# Fitting a nanobody to a surface of rings and acids

How do you cover a surface where aromatic rings lie beside acidic side chains? Rings generally gain from being buried, while a carboxylate gives up its water reluctantly unless it finds a polar partner. That is the problem posed by this largely helical site on CTO1 family protein C17G9.12c from Schizosaccharomyces pombe, and our binder is a nanobody. None of these designs has been made or tested; structures and outcomes alike are computed.

Here is the target: MLYIVDFDETITTYDTIHLLAEAVNKPEEWSVISDKYWQEYLAWREALPHSTTLTSYLPLLGGSRYLEEASIKRIEKSQYFSGLSEGALDNIVQLITLRAGFVEFINALVPDLRVSKTIFHVLSVNWSARVIEQTLLHHTDLTADLLCVHANDFDFDTSTNTTNGRILARNASSLLMNSTDKVREFRRIVQTDAVSSPLNVVYIGDSPTDFGCLQISPISILMRSNQKYYDILSRFEDVQLVDISEFPVQKAVPGKKIIYTCSDWCAIQKAFLA

Here is the starting nanobody: EVQLVESGGGLVQPGGSLRLSCAASGFTVSSNYMSWVRQAPGKGLEWIGRIYTSGSTSYNPSLKSLVTISRDNSKNTLYLQMNSLRAEDTATYYCARHQWYRTGSDYWGQGTTVTVSS

The two are predicted to dock like this:
């Protein structure tokens, strides 16, 4: 089984990107950056046409790239994230809580990871692959050789051993900012592990940034972090939502993508690891 | 379930004041960035302001003197105080949660309508 898993609100209980900004503790500088992003986001959102299918919705989500890039450029130009030590980033790990059942699920998976019967990847638009890695290594039996994180990361100045204010791609061909970027990297992960059957690939995510991967993955799981995201998918004519307790459904309805749903990792473990 | 329910709208005379409420459930207001946004009839969306997890606030410069955003963490409720209301402040007012850098992940209440008229 090849697992490709979102981080924020899929593995974690809450979104963690705001913790990165708060750790810098320059709220007036941060407000200038984030208010400009929000204004651009509102303009983009107002222009979105109505969609009745996931297939037609995904290109619209991809249209956000220009405002995501503009925000990253403002962050870099301001040097907001410059001067963070590894220790400062590791302290953020202490503020992160994991979703129920994840530690148990991943620890049960470790024996199969060690013998390559299964593979585990994290795929995230987060800005710190380091925080993701340290969170997983701190809370689980995972070792660095069993974990691959595809996300953005802070660049370090080797002379000071502190962040230099840039945000770069890590284990990805370019920055991960939206659903389209996640699909690009999902396809690269699957191609690299091509010896696996396509039916052996599982994508697990919680939000619209995951919807592209949920559409194309052979096995797709929506973590129900938010009823609104469930409701968005439930309205699409080309989607069938099925509780994970019914896994595996033998036949999909023609023209519909099956996306399994669950509220925690205990349900995933029961369905896959019995 | 995530829900945002705005209330406190209605008819108010020019120069009047009004406090809007946004009751949240299914998540913790103080752990999220929360915004107020309005839409006047036939107009686009206009950002009013935001409250950060720290409790710091930021406002649209054109509205800064007229509005105050606050929250009550014990009630999981966001507030918008509006003063010296004018006819141009007639709009539907929304509270919103936007998860940072997760496009399409914004969640909005149903809105509450404020009409400023004599």
């Amino acid at each position: 089984m090849l697992y490709i898993v979102d981080f924020d609100e899929t593995i974690t209980t809450y979104d963690t990107i705001h913790l990165l900004a708060e750790a810098v503790n320059k709220p007036e500088e941060w407000s200038v950056i984030s208010d400009k992003y929000w204004q651009e986001y509102l303009a983009w959102r107002e222009a979105l046409p109505h969609s009745t299918t996931l297939t037609s919705y995904l290109p619209l989500l991809g249209g956000s790239r220009y405002l995501e890039e503009a925000s990253i450029k403002r962050i870099e130009k301001s040097q907001y994230f410059s001067g963070l030590s590894e220790g400062a980033l590791d302290n953020i790990v202490q503020l992160i809580t994991l979703r129920a059942g994840f530690v148990e699920f991943i620890n049960a998976l470790v024996p199969d990871l060690r013998v390559s019967k299964t593979i585990f990847h994290v795929l995230s638009v987060n800005w710190s692959a380091r925080v993701i890695e340290q969170t997983l290594l701190h809370h689980t039996d995972l070792t660095a050789d069993l974990l691959c994180v595809h996300a953005n990361d802070f660049d370090f100045d080797t002379s000071t051993n502190t962040t230099n204010g840039r945000i770069l791609a890590r284990n990805a061909s370019s920055l991960l900012m939206n659903s389209t970027d996640k699909v690009r990297e999902f396809r690269r992960i699957v191609q690299t592990d091509a010896v696996s059957s396509p039916l052996n690939v599982v994508y697990i995510g919680d939000s619209p940034t995951d919807f592209g991967c949920l559409q194309i993955s052979p096995i797709s799981i929506l973590m129900r972090s938010n009823q609104k995201y469930y409701d968005i998918l439930s309205r699409f004519e080309d989607v069938q939502l099925v509780d994970i307790s019914e896994f595996p459904v033998q036949k999909a309805v023609p023209g519909k993508k099956i996306i399994y749903t669950c509220s925690d990792w205990c349900a995933i473990q029961k369905a896959f690891l019995a | 379930e995530v829900q945002l329910v705005e209330s406190g709208g209605g008819l108010v005379q020019p120069g009047g004041s009004l406090r809007l409420s946004c009751a949240a459930s299914g998540f913790t207001v103080s752990s999220n960035y929360m915004s107020w946004v309005r839409q006047a009839p036939g107009k686009g969306l206009e950002w009013i302001g935001r409250i950060y997890t720290s409790g710091s606030t930021s406002y649209n410069p054109s509205l800064k003197s007229l509005v105050t955003i606050s929250r009550d963490n014990s009630k999981n409720t966001l507030y918008l105080q509006m003063n010296s209301l004018r006819a141009e402040d007639t709009a539907t007012y929304y509270c919103a949660r936007h998860q940072w850098y997760r496009t399409g992940s914004d969640y909005w209440g149903q809105g509450t309508t404020v009409t400023v008229s004599s």

Numbering runs sequentially along each chain, with no antibody scheme. At each step, a script makes substitutions in the best design so far, which we call the template. Substituted residues always belong to the binder, and the partners they touch belong to the target.

## CDR3 and the helices around it

We begin in CDR3, the third binding loop, with Gly104 to Asn and Ser105 to Val. The old residues make backbone hydrogen bonds to target Tyr41 and Tyr229, respectively. Under this variant, interaction is predicted to be disfavoured, and the template stays. No reliable pose emerges, so contacts cannot tell us why.

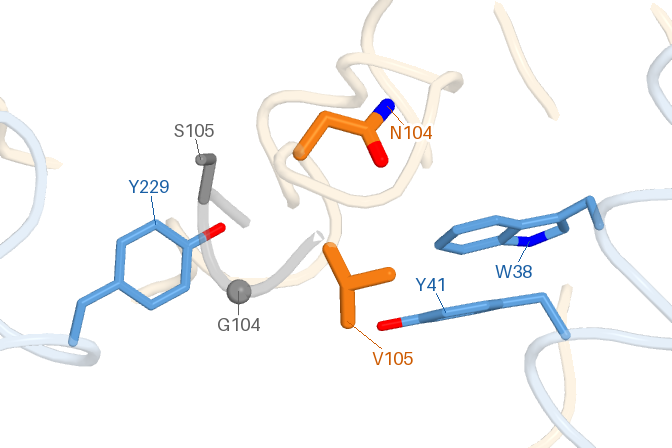
Gly104 to Asn and Ser105 to Val near target Trp38, Tyr41 and Tyr229, with the old binder laid onto the new pose, old side chains gray, new ones orange and target residues blue. Each close-up shows one of several predicted models, with close polar atoms joined by dashes; a bond that most other predictions lack is treated as absent in the text.

Next come His98 to Ser and Thr103 to His. His98 rests against target Tyr37, Trp38 and Tyr41, while Thr103 touches Trp44 and hydrogen-bonds to Ser64 and Glu68. Given this pair, we would expect greatly improved binding, and it becomes the template. Ser98 touches only Trp38; His103 keeps the hydrogen bonds and reaches Thr209. The smaller serine may relieve crowding among the rings, though we cannot separate the two effects.

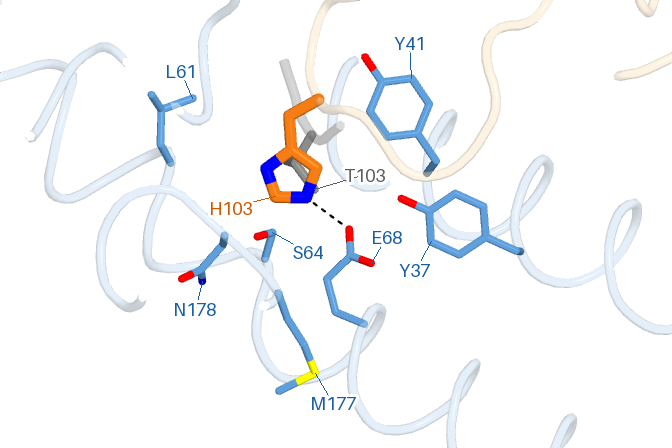
Thr103 to His among target Tyr41, Ser64 and Glu68.

Now take Arg97 to Ala, Gln99 to Arg and His103 to Thr. Arg97 grazes target Asn226, Gln99 grazes Asp15, and His103 bonds to Ser64 and Glu68. The change seems to hurt predicted binding, with some doubt, and is set aside. Ala97 has no steady partner, Arg99 forms a salt bridge with Glu9, and Thr103 preserves the hydrogen bonds. Binder Trp100 loses target Ile17, which may offset the gain.

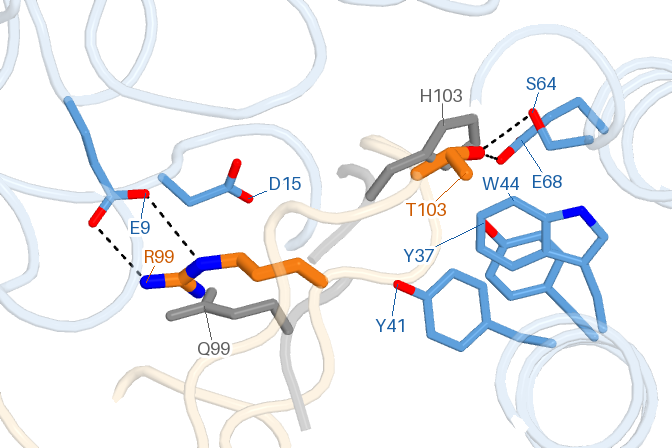
Gln99 to Arg and His103 to Thr, with target Glu9, Asp15, Ser64 and Glu68.

This step pairs His103 to Thr with Ser105 to Lys, replacing the partners of target Ser64, Glu68 and Tyr229. Predicted affinity afterward is sharply reduced, so we keep the template. The complex is too uncertain to read, although a long, charged lysine may fit poorly beside Tyr229.

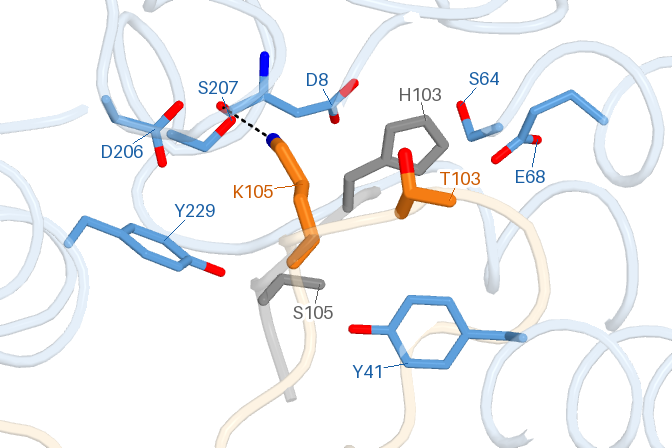
His103 to Thr and Ser105 to Lys, with target Ser64, Glu68 and Tyr229.

What about His103 to Val alone, at the position bonded to target Ser64 and Glu68? Against the template, modelled binding is slightly stronger, and valine is carried forward. It gives up those bonds and nestles against Tyr41, Trp44 and Ser64. Nonpolar packing can apparently compensate for polar contacts here.

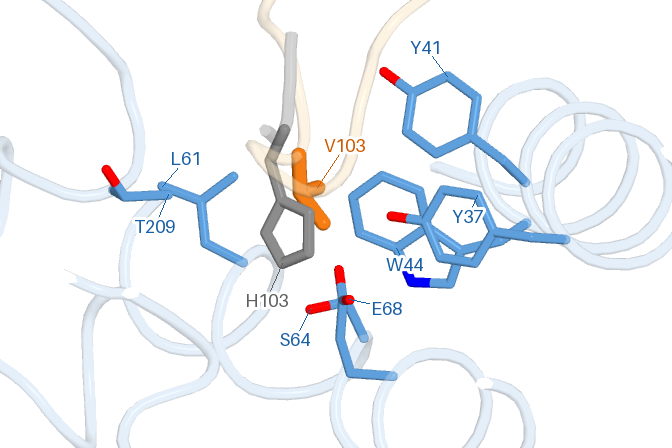
His103 to Val beside target Tyr41, Trp44, Ser64 and Glu68.

We then combine Ser56 to Arg, in CDR2, with Ser98 to Val and Val103 to Thr. Ser56 brushes target Pro27, Ser98 touches Trp38, and Val103 lies against Tyr41 and Trp44. With these substitutions, interaction is computed to be disfavoured, and none is kept. Arg56 reaches Pro27, Glu28 and Ser31, Val98 still meets Trp38, and Thr103 bonds to Ser64 and Glu68. Elsewhere, binder Tyr101 loses target Tyr37 and binder Gly104 loses Lys228, so branching at 98 may disturb the loop.

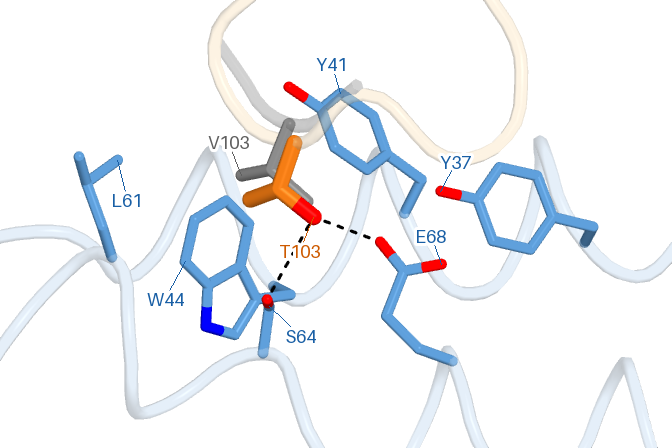
Val103 to Thr amid target Tyr41, Trp44, Ser64 and Glu68.

## The acidic cluster

Consider Gln99 to Met with Val103 to Thr. Gln99 currently hydrogen-bonds to target Tyr37, and both old residues touch Tyr41. Given these changes, expected binding is essentially unaltered, and the template stands. Met99 lies against Asp15, while Thr103 bonds to Ser64 and Glu68. Polar gains and losses may simply cancel.

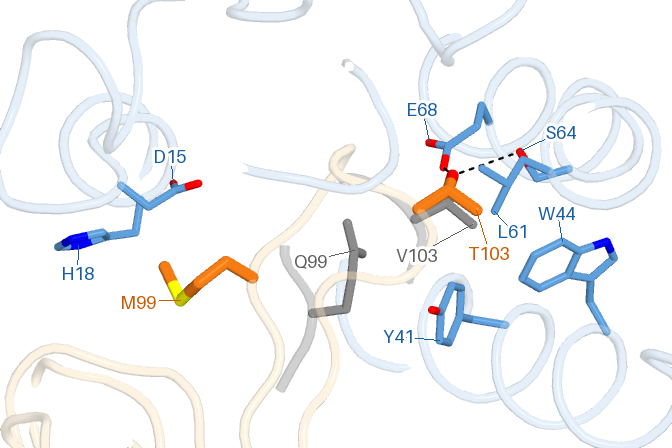
Gln99 to Met and Val103 to Thr, with target Asp15, Tyr41, Ser64 and Glu68.

Now we try Arg102 to Asn and Val103 to Lys. Arg102 forms salt bridges with target Glu9, Asp15 and Asp206, while Val103 faces Tyr41 and Trp44. The change seems to do little to predicted binding and is not retained. Asn102 meets Val125 and Met177, and Lys103 takes over the bridges to Glu9 and Asp206. This suggests that the acids can accept a positive charge from either position.

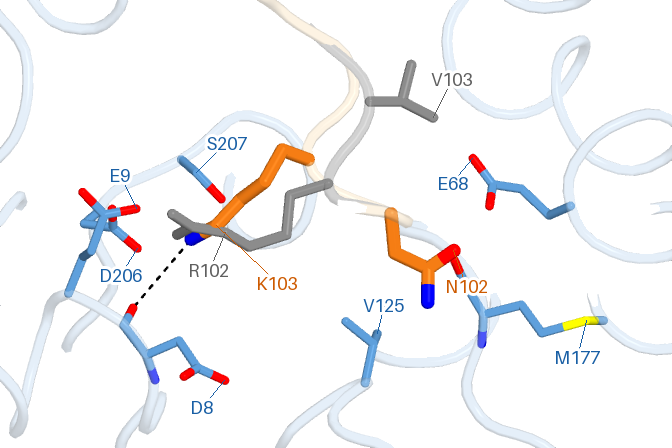
Arg102 to Asn and Val103 to Lys, with target Glu9, Val125, Met177 and Asp206.

## Between target Glu68 and Tyr229

Here we make Val103 to Thr and Ser105 to Ala. Val103 contacts target Tyr41, Trp44 and Ser64; Ser105 leans on Tyr229 and makes a backbone bond to it. Computed affinity afterward is slightly improved, giving a new template. Thr103 combines packing against Trp44 and Leu61 with bonds to Ser64 and Glu68, and Ala105 retains the backbone bond. Threonine's methyl and hydroxyl plausibly suit this mixed pocket, though either substitution could supply the gain.

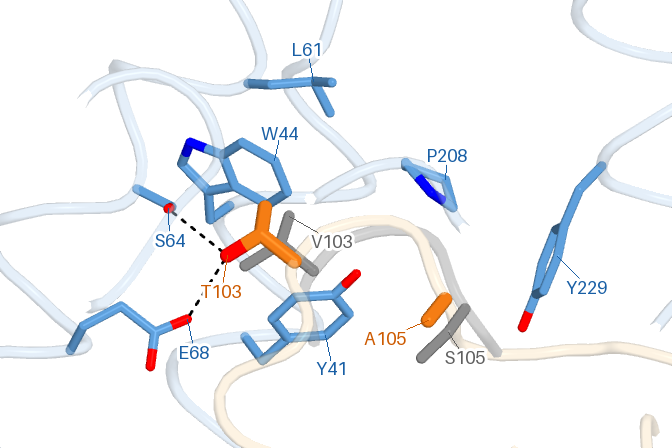
Val103 to Thr and Ser105 to Ala, with target Trp44, Ser64, Glu68 and Tyr229.

Next are Thr103 to Tyr and Ala105 to Ser, altering that same pocket and the residue bonded to target Tyr229. Compared with the template, predicted binding is far weaker, and we discard the pair. Tyr103 lies against Asn178 and Thr209, away from Ser64 and Glu68, and Ser105 lacks the backbone bond. A large, rigid ring may displace this stretch of loop.

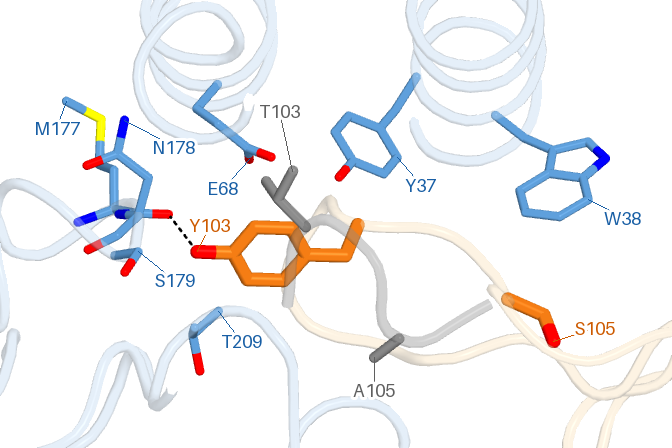
Thr103 to Tyr and Ala105 to Ser, with target Glu68, Asn178 and Thr209.

Now come Gly104 to Ala and Ala105 to Ser, where the backbone bonds to target Tyr41 and Tyr229. Under this variant, modelled interaction is strongly disfavoured, and the template holds. Ala104 loses Tyr41, touches Pro208 and takes over the Tyr229 bond, leaving Ser105 scarcely engaged. The loop may need glycine's small size or backbone freedom.

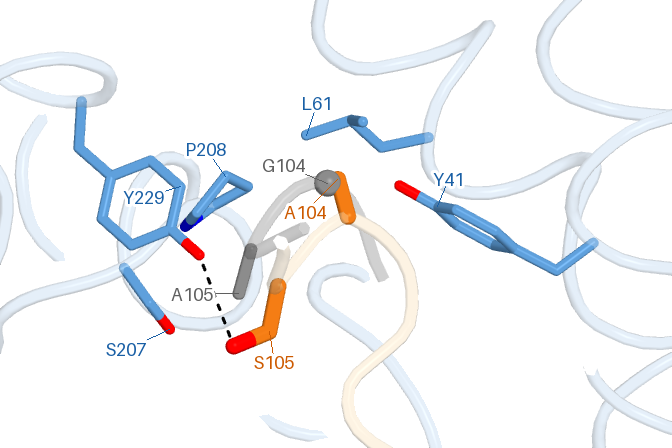
Gly104 to Ala and Ala105 to Ser, with target Tyr41, Pro208 and Tyr229.

## From target Ile17 to Trp30

We turn to Trp100 to Gln with Ala105 to Tyr. In this template, Trp100 rests on target His18 and Ala105 bonds to Tyr229. Given both substitutions, we would expect greatly diminished binding, so neither is kept. There is no dependable pose; losing a ring at 100 and adding bulk at 105 are both possible causes.

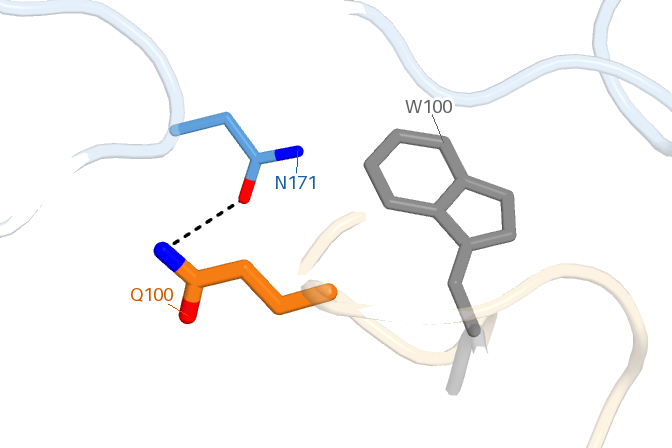
Trp100 to Gln near target Asn171, with the old binder laid onto the new pose.

At the same positions, facing target His18 and Tyr229, we try Trp100 to Phe and Ala105 to Ser. This change seems to help predicted binding, and both enter the template. Phe100 settles among Ile17, His18, Trp30, Ser34 and Trp127, while Ser105 keeps the backbone bond. Binder Tyr101 also gains a hydrogen bond to target Asp15. The smaller ring may seat better, although its effect is not isolated.

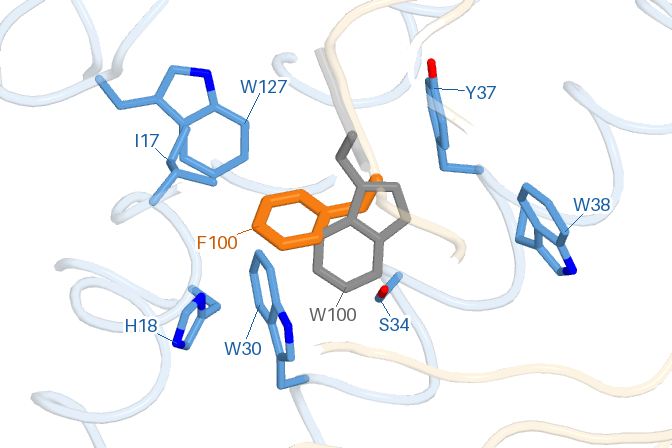
Trp100 to Phe among target Ile17, His18, Trp30, Ser34 and Trp127.

Next door, we make Tyr101 to Ala and Arg102 to Phe. Tyr101 bonds to target Asp15 and touches Ile17 and Val125; Arg102 pairs with Glu9, Asp15 and Asp206. Predicted affinity after this step is reduced, and the template remains. Ala101 keeps only Ile17, while Phe102 retains the packing against Val125 and Thr209. Leaving the acids without these polar partners is the likely cost.

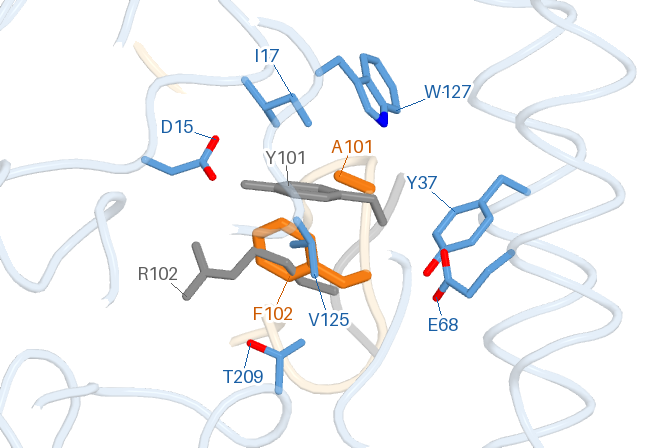
Tyr101 to Ala and Arg102 to Phe, with target Asp15, Ile17, Val125 and Thr209.

Back in CDR2, we take Ser56 to Arg alone, where serine only skims target Pro27. Against the template, computed binding is slightly stronger, and we keep it. Arg56 lies along Pro27 and Glu28 and forms a salt bridge with Glu28, which it lacked in the earlier combination. Binder Arg102 loses its bridge to target Asp206, perhaps limiting the benefit.

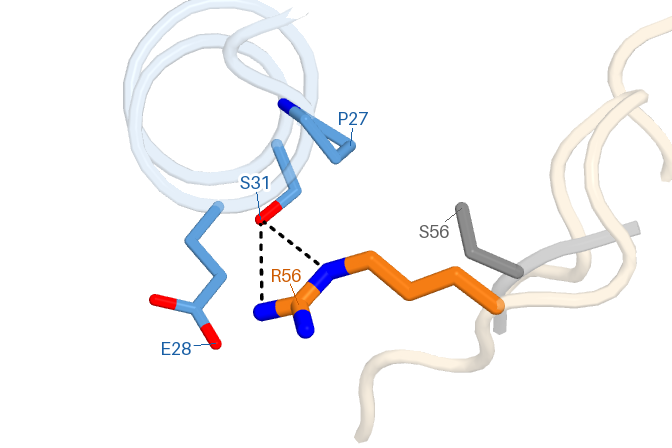
Ser56 to Arg beside target Pro27, Glu28 and Ser31.

## The whole interface

That gives us the best design overall: EVQLVESGGGLVQPGGSLRLSCAASGFTVSSNYMSWVRQAPGKGLEWIGRIYTSGRTSYNPSLKSLVTISRDNSKNTLYLQMNSLRAEDTATYYCARSQFYRTGSDYWGQGTTVTVSS

It differs from the start by Ser56 to Arg, His98 to Ser and Trp100 to Phe, with positions 103 and 105 back at their original residues. It is predicted to bind far better, through a confidently modelled interface.

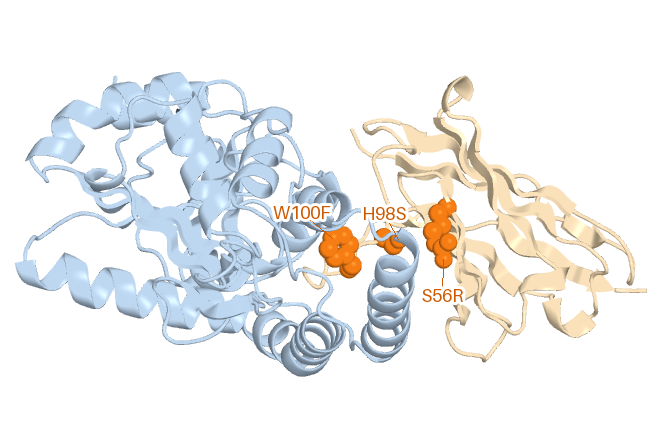
The final complex, with the target pale blue, the binder pale orange and side chains that differ from the start as orange spheres.

So what does this target want? The predictions favour a broad base that these steps never vary: binder Trp47 and Trp108 cover target Trp38 and Leu42, binder Arg50, Tyr52 and Ser58 engage target Asp35, and binder Asp106 pairs with target Arg45 and Lys228.

Within CDR3, they favour a small serine at 98, phenylalanine at 100, and polar partners for the acidic cluster, supplied by Tyr101 and the positive Arg102. Position 103 suits a compact threonine or valine, followed by glycine at 104 and serine or alanine at 105. In CDR2, arginine at 56 adds a little.

The predictions argue against removing the polar groups at 101 and 102 together, placing tyrosine at 103, replacing Gly104, or putting anything bulky at 105. Each of those warnings comes from paired substitutions, so the blame on any single residue remains an inference.